Scientist: The target is thioredoxin, with this sequence: MEIKILGSGCPNCIRLEKTVVEALKGLGKEEKVEKVTDYVDIVSYGVMSTPALVIDGKVIFSGQVPSLQKITEYLK

The starting design is a nanobody, with this sequence: EVQLVESGGGLVQPGGSLTLSCAASGSISNFEVMAWYRQAPGKKRELVAGISLSGRPVYMDSVKGRFTISRDNAKNSVYLQMNSLRAEDTAVYYCTAFKDRGDSGYLEPYWGQGTLVTVSS

How does it sit on the target?

Colleague: Mostly against one short helix. The structures are computed, and every outcome comes from comparing predicted interfaces rather than from measurement. Numbering runs sequentially along each chain and follows no antibody scheme.

The target's Tyr39 is surrounded by the nanobody's Glu32 and Val33 from CDR1, and by Asp100 and Leu107 from CDR3. Val33 also meets the target's Val40 and Val43. In CDR2, Ser52 and Val58 rest on that same Val40, while Arg56 forms salt bridges with the target's Asp38 and Asp41. Framework Leu47 covers the target's Val43 and Ser44. Beyond the helix, the target's Met48 lies against the nanobody's Phe98, Pro109 and Trp111.

Scientist: Take that as the working design. If E32A/S52T were the only difference, would binding remain the same?

Colleague: No, it is predicted to decrease. Glu32 lies against the target's Tyr39 and Ser52 against its Val40, but the variant cannot be placed with confidence. Alanine removes most of one side chain and threonine adds a methyl branch to the other, so either lost contact or crowding could be responsible. Neither mutation is kept.

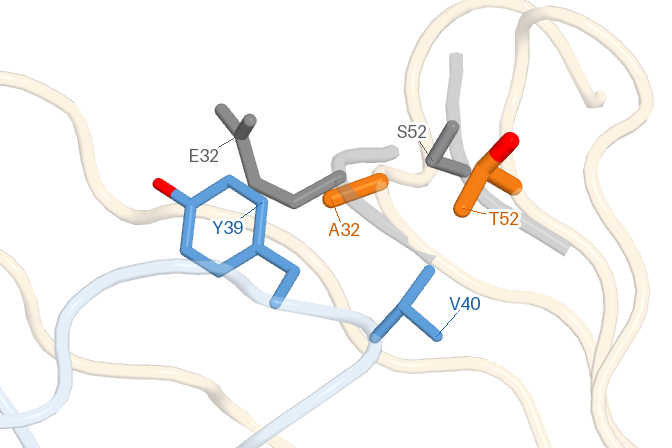
E32A/S52T is shown with the old side chains in gray, the new ones in orange, and the target's Tyr39 and Val40 in blue. The close-ups each come from a single predicted structure, whose polar contacts are dashed; the discussion ignores those that don't recur across predictions.

Scientist: Is R56Y/Y106L likely to harm binding?

Colleague: No, it is predicted to be neutral, so the working design stays. Position 56 trades its salt bridges for tyrosine contact with the target's Val40. In CDR3, Tyr106 only grazes the target's Cys10 and Thr50, and leucine is similarly marginal at Ser49 and Thr50. Framework Tyr37 also gains contact with the target's Met48. The new nonpolar contacts may offset the lost charge pairing.

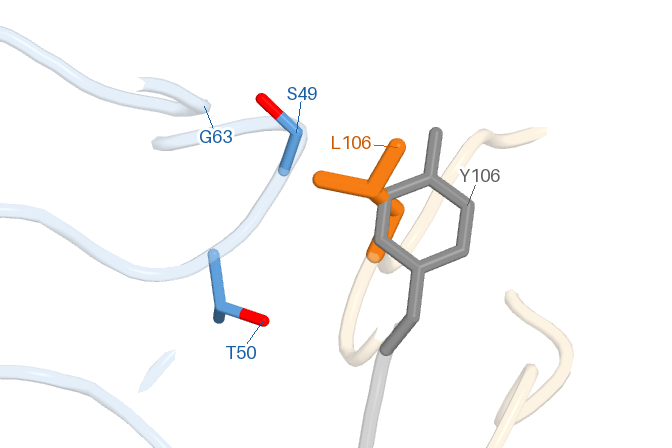
Y106L is shown with the target's Ser49, Thr50 and Gly63.

Scientist: Gain, loss or change of no consequence from G105N?

Colleague: Essentially no predicted change, and it is not adopted. Gly105 in CDR3 skims the target's Ser8, Cys10 and Thr50. Asparagine brushes only Cys10 and Thr50, and its amide apparently finds no firm partner.

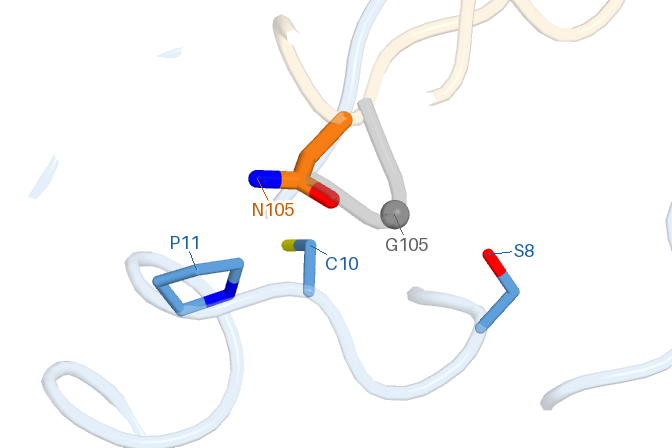
G105N is shown with the target's Ser8, Cys10 and Pro11.

Scientist: With I51V alone, would binding remain the same?

Colleague: Yes, it is expected to stay about the same. Either side chain at this CDR2 position hardly reaches the target's Val40, so removing a methyl group probably matters little. Ile51 stays.

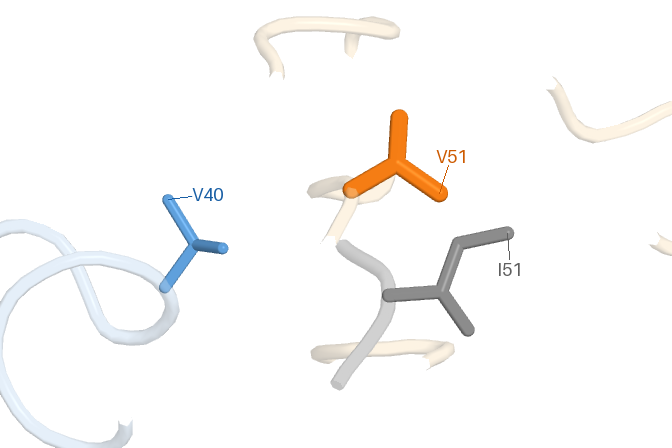
I51V is shown with the target's Val40.

Scientist: Is S104Y likely to be harmful?

Colleague: No, the prediction is neutral. Ser104 in CDR3 makes glancing contact with the target's Cys10, and tyrosine only skirts Cys10 and Thr50 despite its size. The nanobody's Tyr106 settles against the target's Ser49, with no evident benefit, so Ser104 remains.

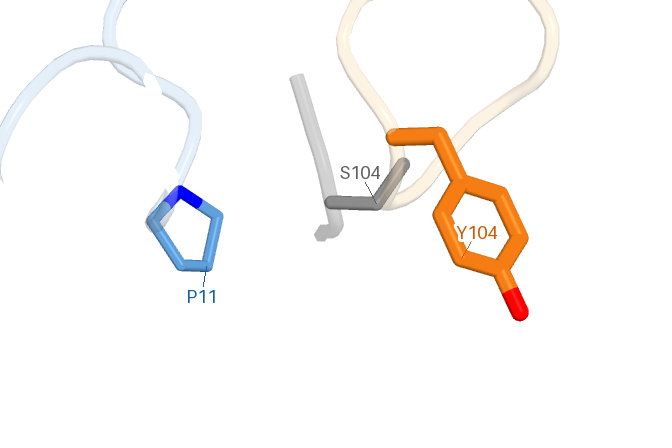
S104Y is shown with the target's Pro11.

Scientist: Gain, loss or no change from R56S?

Colleague: A predicted loss, so Arg56 is retained. Arginine pairs with the target's Asp38 and Asp41, whereas the serine variant has no reliable placement. Since tyrosine is tolerated here alongside Y106L, charge may not be essential. A plausible reading is that this position needs enough reach to engage the helix, which serine lacks.

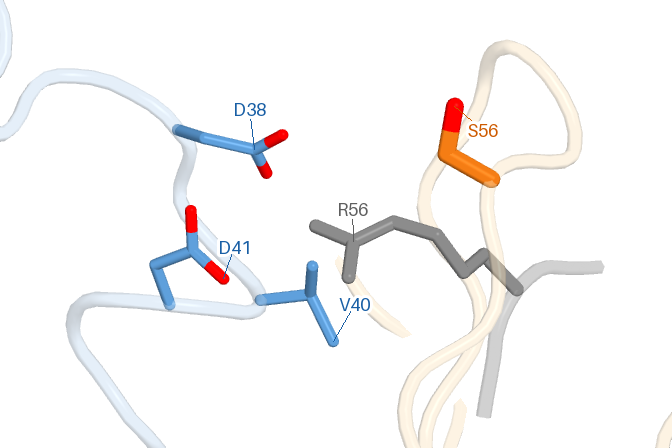
R56S is shown with the target's Asp38, Val40 and Asp41.

Scientist: If D100A were the only difference, would binding hold steady?

Colleague: No, it is predicted to increase, and D100A enters the working design. Asp100 in CDR3 lies against the target's Tyr39 and hydrogen-bonds to it. Alanine keeps the contact without the bond. Partly burying a carboxylate means stripping water from it, and that may cost more here than the hydrogen bond repays. A methyl group can sit by the ring without that penalty.

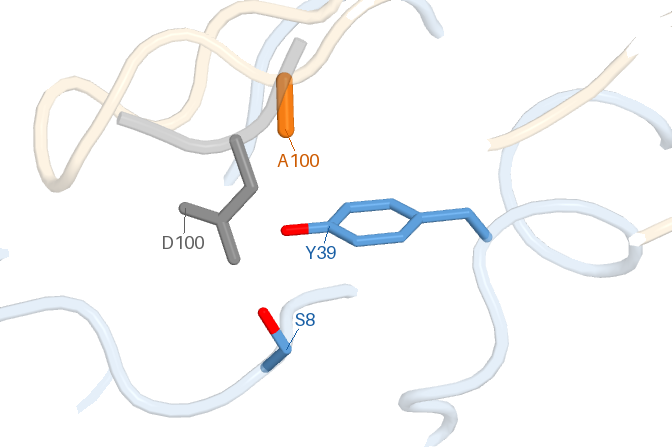
D100A is shown with the target's Ser8 and Tyr39.

Scientist: On that background, is V58F/S104Y likely to hurt?

Colleague: Yes, it is predicted to be harmful, and both mutations are dropped. Beforehand, Val58 rests on the target's Val40 and Ser104 grazes its Thr50. Afterwards, the arrangement of the complex is uncertain. S104Y alone is neutral in the starting design, so suspicion falls on phenylalanine being too bulky at 58, though V58F is not isolated.

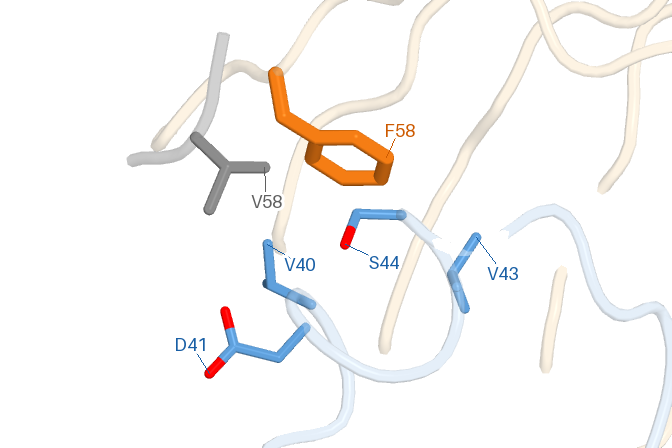
V58F is shown with the target's Val40, Asp41, Val43 and Ser44.

Scientist: Does G50L bring a gain, a loss or no change?

Colleague: A computed loss. Gly50 in CDR2 scarcely reaches the target's Val40. Leucine presses on its Val43 and Ser44, and the nanobody shifts. Framework Tyr37 gains a hydrogen bond to the backbone of the target's Val47 and contact with its Met48, while framework Leu47 meets its Val43. But Ser52 leaves the target's Val40, and Arg56 loses its salt bridges. The added bulk seems to lever CDR2 away from useful contacts, so Gly50 stays.

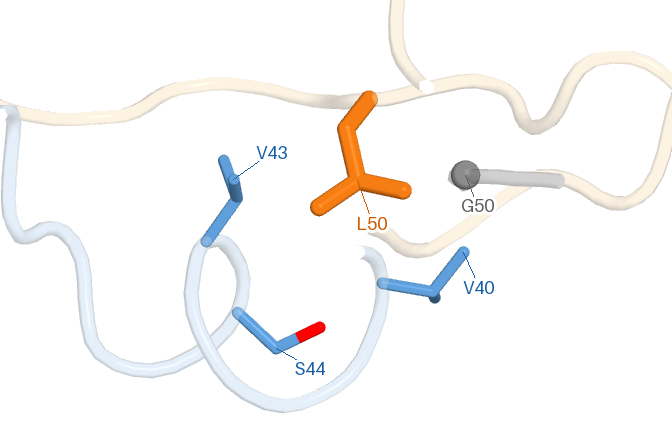
G50L is shown with the target's Val40, Val43 and Ser44.

Scientist: Would binding remain the same with just G102E?

Colleague: Yes, modelled binding is about the same. Neither glycine nor glutamate at this CDR3 position keeps a consistent contact with the target, and the mutation is not taken up.

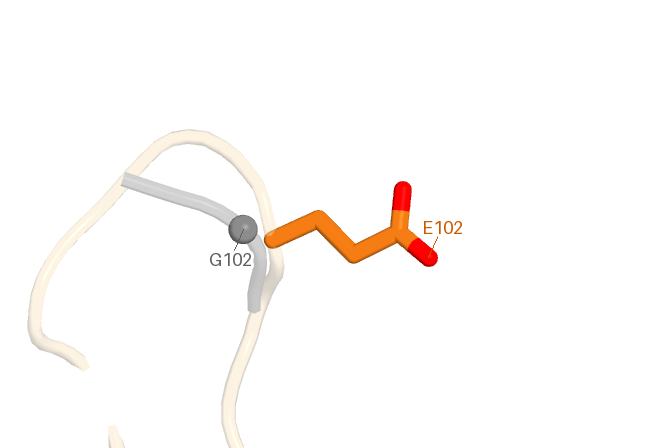
G102E is shown with no target residue close enough to be drawn.

Scientist: Is F98I likely to harm binding?

Colleague: No, it is predicted to be beneficial, and it joins D100A in the working design. Phe98 in CDR3 sits against the target's Val43 and Met48, and isoleucine has the same partners. The contacts alone don't explain the gain, but a smaller, branched side chain may fit this hydrophobic patch better than a flat ring.

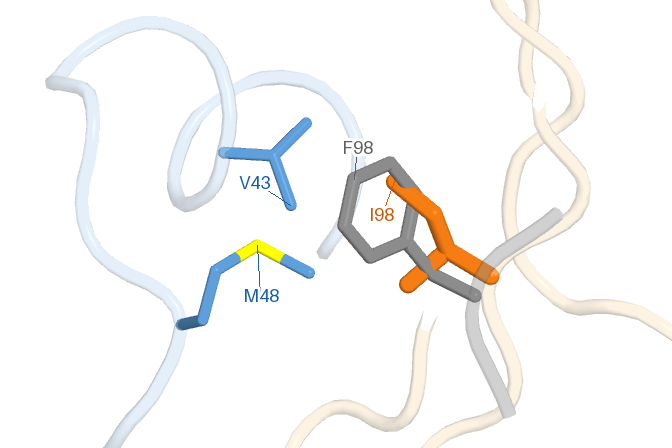
F98I is shown with the target's Val43 and Met48.

Scientist: Gain, loss or no change from I51M/D103L?

Colleague: No appreciable change is predicted, so neither is kept. Methionine at 51 is as marginal to the target's Val40 as isoleucine. In CDR3, Asp103 brushes the target's Cys10 and Pro11, while leucine makes fuller contact with Pro11. That nonpolar pairing is chemically reasonable, but the variant shows no net benefit.

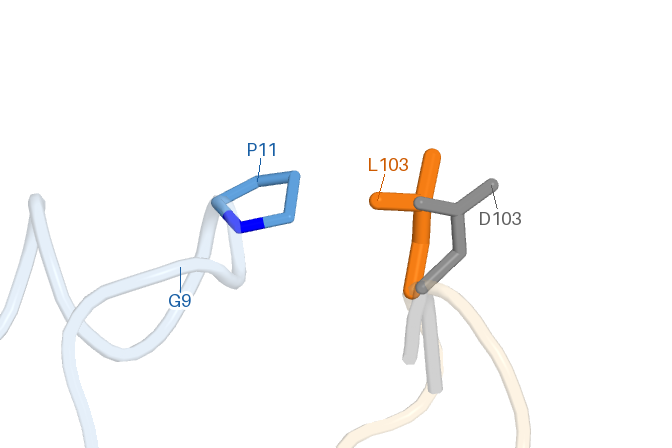
D103L is shown with the target's Gly9 and Pro11.

Scientist: If E32D/R101Y were the only difference, would binding remain the same?

Colleague: No, it is expected to increase, and both mutations are carried forward. Aspartate at 32 keeps glutamate's contact with the target's Tyr39, using a shorter side chain. Position 101 in CDR3 has no lasting target contact as arginine or tyrosine. The gain could reflect the fit around Tyr39 or an indirect effect on the CDR3 loop, and neither mutation can be credited alone.

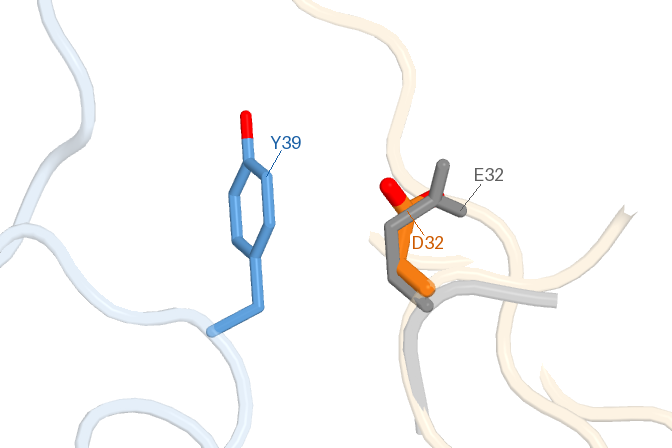
E32D is shown with the target's Tyr39.

Scientist: Is G102E likely to be harmful in this new setting?

Colleague: No, it is again predicted to be neutral. Gly102 now grazes the target's Cys10 and Pro11, and glutamate skims its Ser8, Gly9, Cys10 and Tyr39. None of these offers a positive charge to pair with, which may be why nothing is gained. Glycine stays.

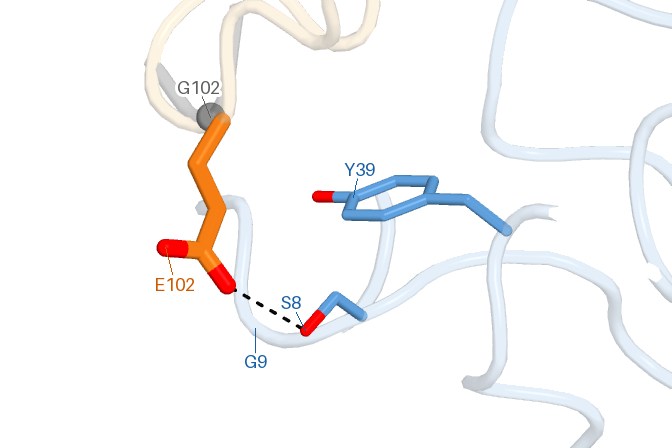
G102E is shown with the target's Ser8, Gly9 and Tyr39.

Scientist: And P57T/I98F: gain, loss or no change?

Colleague: A large predicted loss, so the working design stands. Position 57 in CDR2 has no stable target contact either way, and phenylalanine at 98 meets the target's Val43 and Met48 just as isoleucine does. Undoing the favorable F98I probably contributes, and replacing proline might also loosen CDR2.

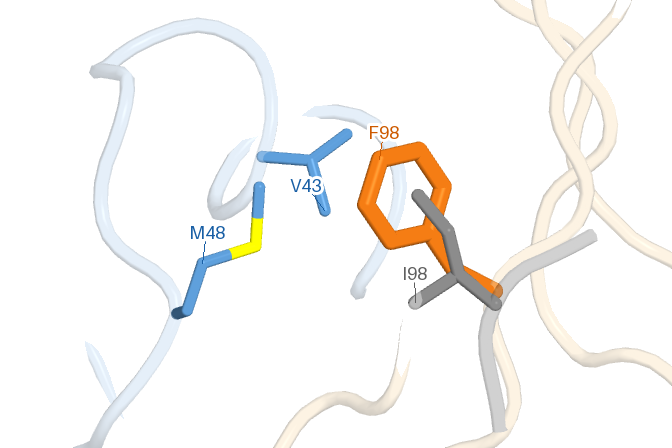
I98F is shown with the target's Val43 and Met48.

Scientist: Would V33I/A100D leave binding the same?

Colleague: No, predicted binding falls sharply, and neither mutation is kept. In the working design, Val33 lies against the target's Tyr39 and Val40, with Ala100 also on Tyr39. The variant has no dependable docked position. It restores the less favored aspartate, and isoleucine may add crowding by the same ring, but their shares cannot be separated.

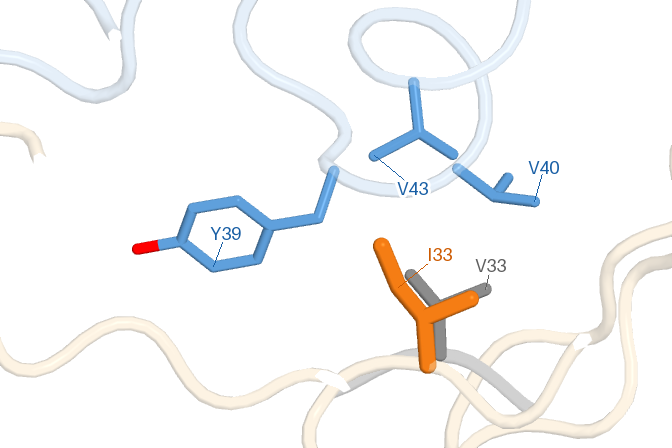
V33I is shown with the target's Tyr39, Val40 and Val43.

Scientist: Is P57A/I98F likely to be harmful?

Colleague: Yes, binding is predicted to weaken, so Pro57 and Ile98 remain. Alanine at 57, like proline, has no regular target partner, and position 98 still meets the target's Val43 and Met48. This fits a preference for isoleucine at 98, although a cost from losing proline remains possible.

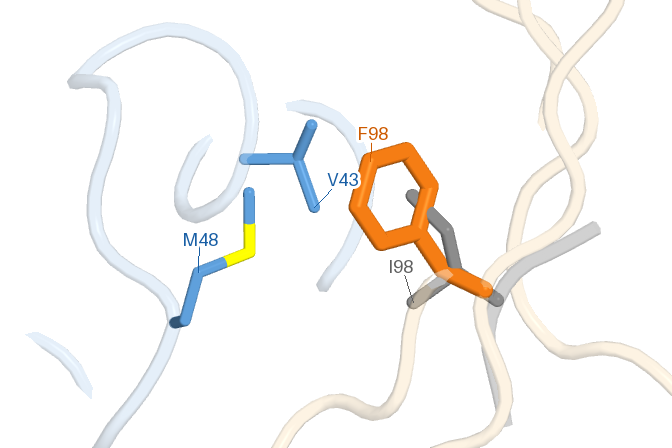
I98F is shown with the target's Val43 and Met48.

Scientist: Gain, loss or no change from D32S?

Colleague: No real change in the prediction, and Asp32 stays. Serine keeps aspartate's contact with the target's Tyr39, though the nanobody's Ile98 loses touch with the target's Met48. A negative charge at 32 therefore seems unnecessary in this background.

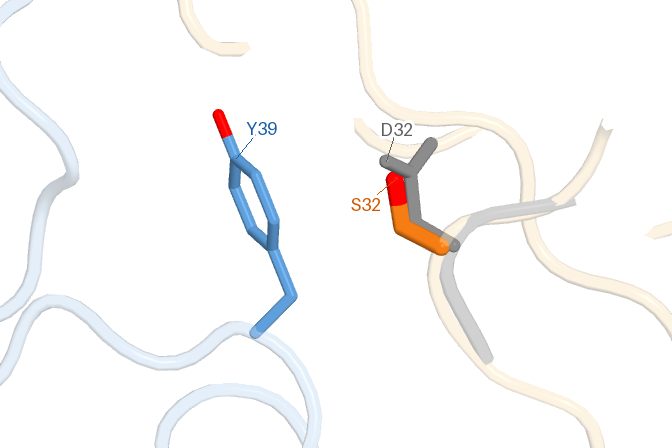
D32S is shown with the target's Tyr39.

Scientist: If I98F/A100D were the only difference, would binding remain the same?

Colleague: No, it is predicted to decrease greatly, and the variant is set aside. Phenylalanine keeps isoleucine's contacts with the target's Val43 and Met48. Aspartate keeps alanine's contact with its Tyr39 and regains the hydrogen bond. The contacts look no poorer, yet each mutation reverses an individually favorable one, which suggests that shape and the cost of burying charge outweigh that bond.

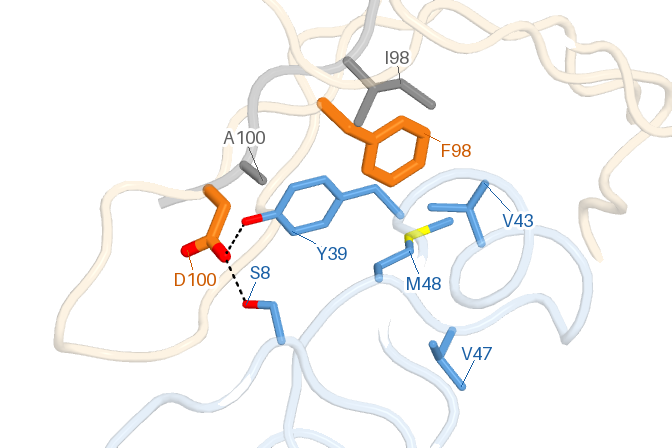
I98F/A100D is shown with the target's Ser8, Tyr39, Val43, Val47 and Met48.

Scientist: Which design comes out best overall?

Colleague: The one carrying E32D/F98I/D100A/R101Y: EVQLVESGGGLVQPGGSLTLSCAASGSISNFDVMAWYRQAPGKKRELVAGISLSGRPVYMDSVKGRFTISRDNAKNSVYLQMNSLRAEDTAVYYCTAIKAYGDSGYLEPYWGQGTLVTVSS

It is predicted to bind far better than the starting design, with moderate confidence in the modelled interface. CDR1 and CDR2 still hold the helix. In CDR3, the backbone of Gly105 hydrogen-bonds to the target's Thr50. Leu107 rests on the target's Tyr39 and Met48, and pairs backbone to backbone with Met48.

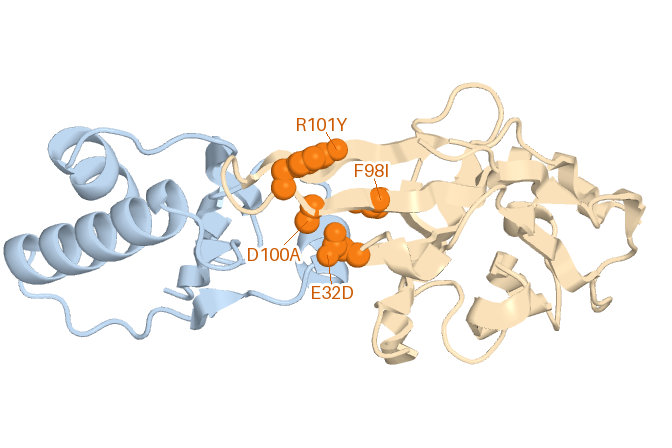
The whole final complex is shown with the target in pale blue, the nanobody in pale orange, and the E32D/F98I/D100A/R101Y side chains as orange spheres.

Scientist: So what does this target want from a binder?

Colleague: The predictions favor a close fit of modestly sized side chains over its Tyr39, Val40, Val43 and Met48. Around Tyr39, that means nanobody alanine at 100, valine at 33, leucine at 107 and a short polar residue at 32, either aspartate or serine. Against the target's Val43 and Met48, they favor isoleucine at 98.

In CDR2, they favor keeping Gly50, with Ser52 and Val58 on the target's Val40. Position 56 appears to need reach: arginine pairs with the target's Asp38 and Asp41, and tyrosine is tolerated in a paired variant.

They argue against aspartate at 100, phenylalanine at 98, serine at 56, and bulk at 50 or, less certainly, 58. The mutations tried at nanobody position 51 and from 102 to 106 offer no predicted gain.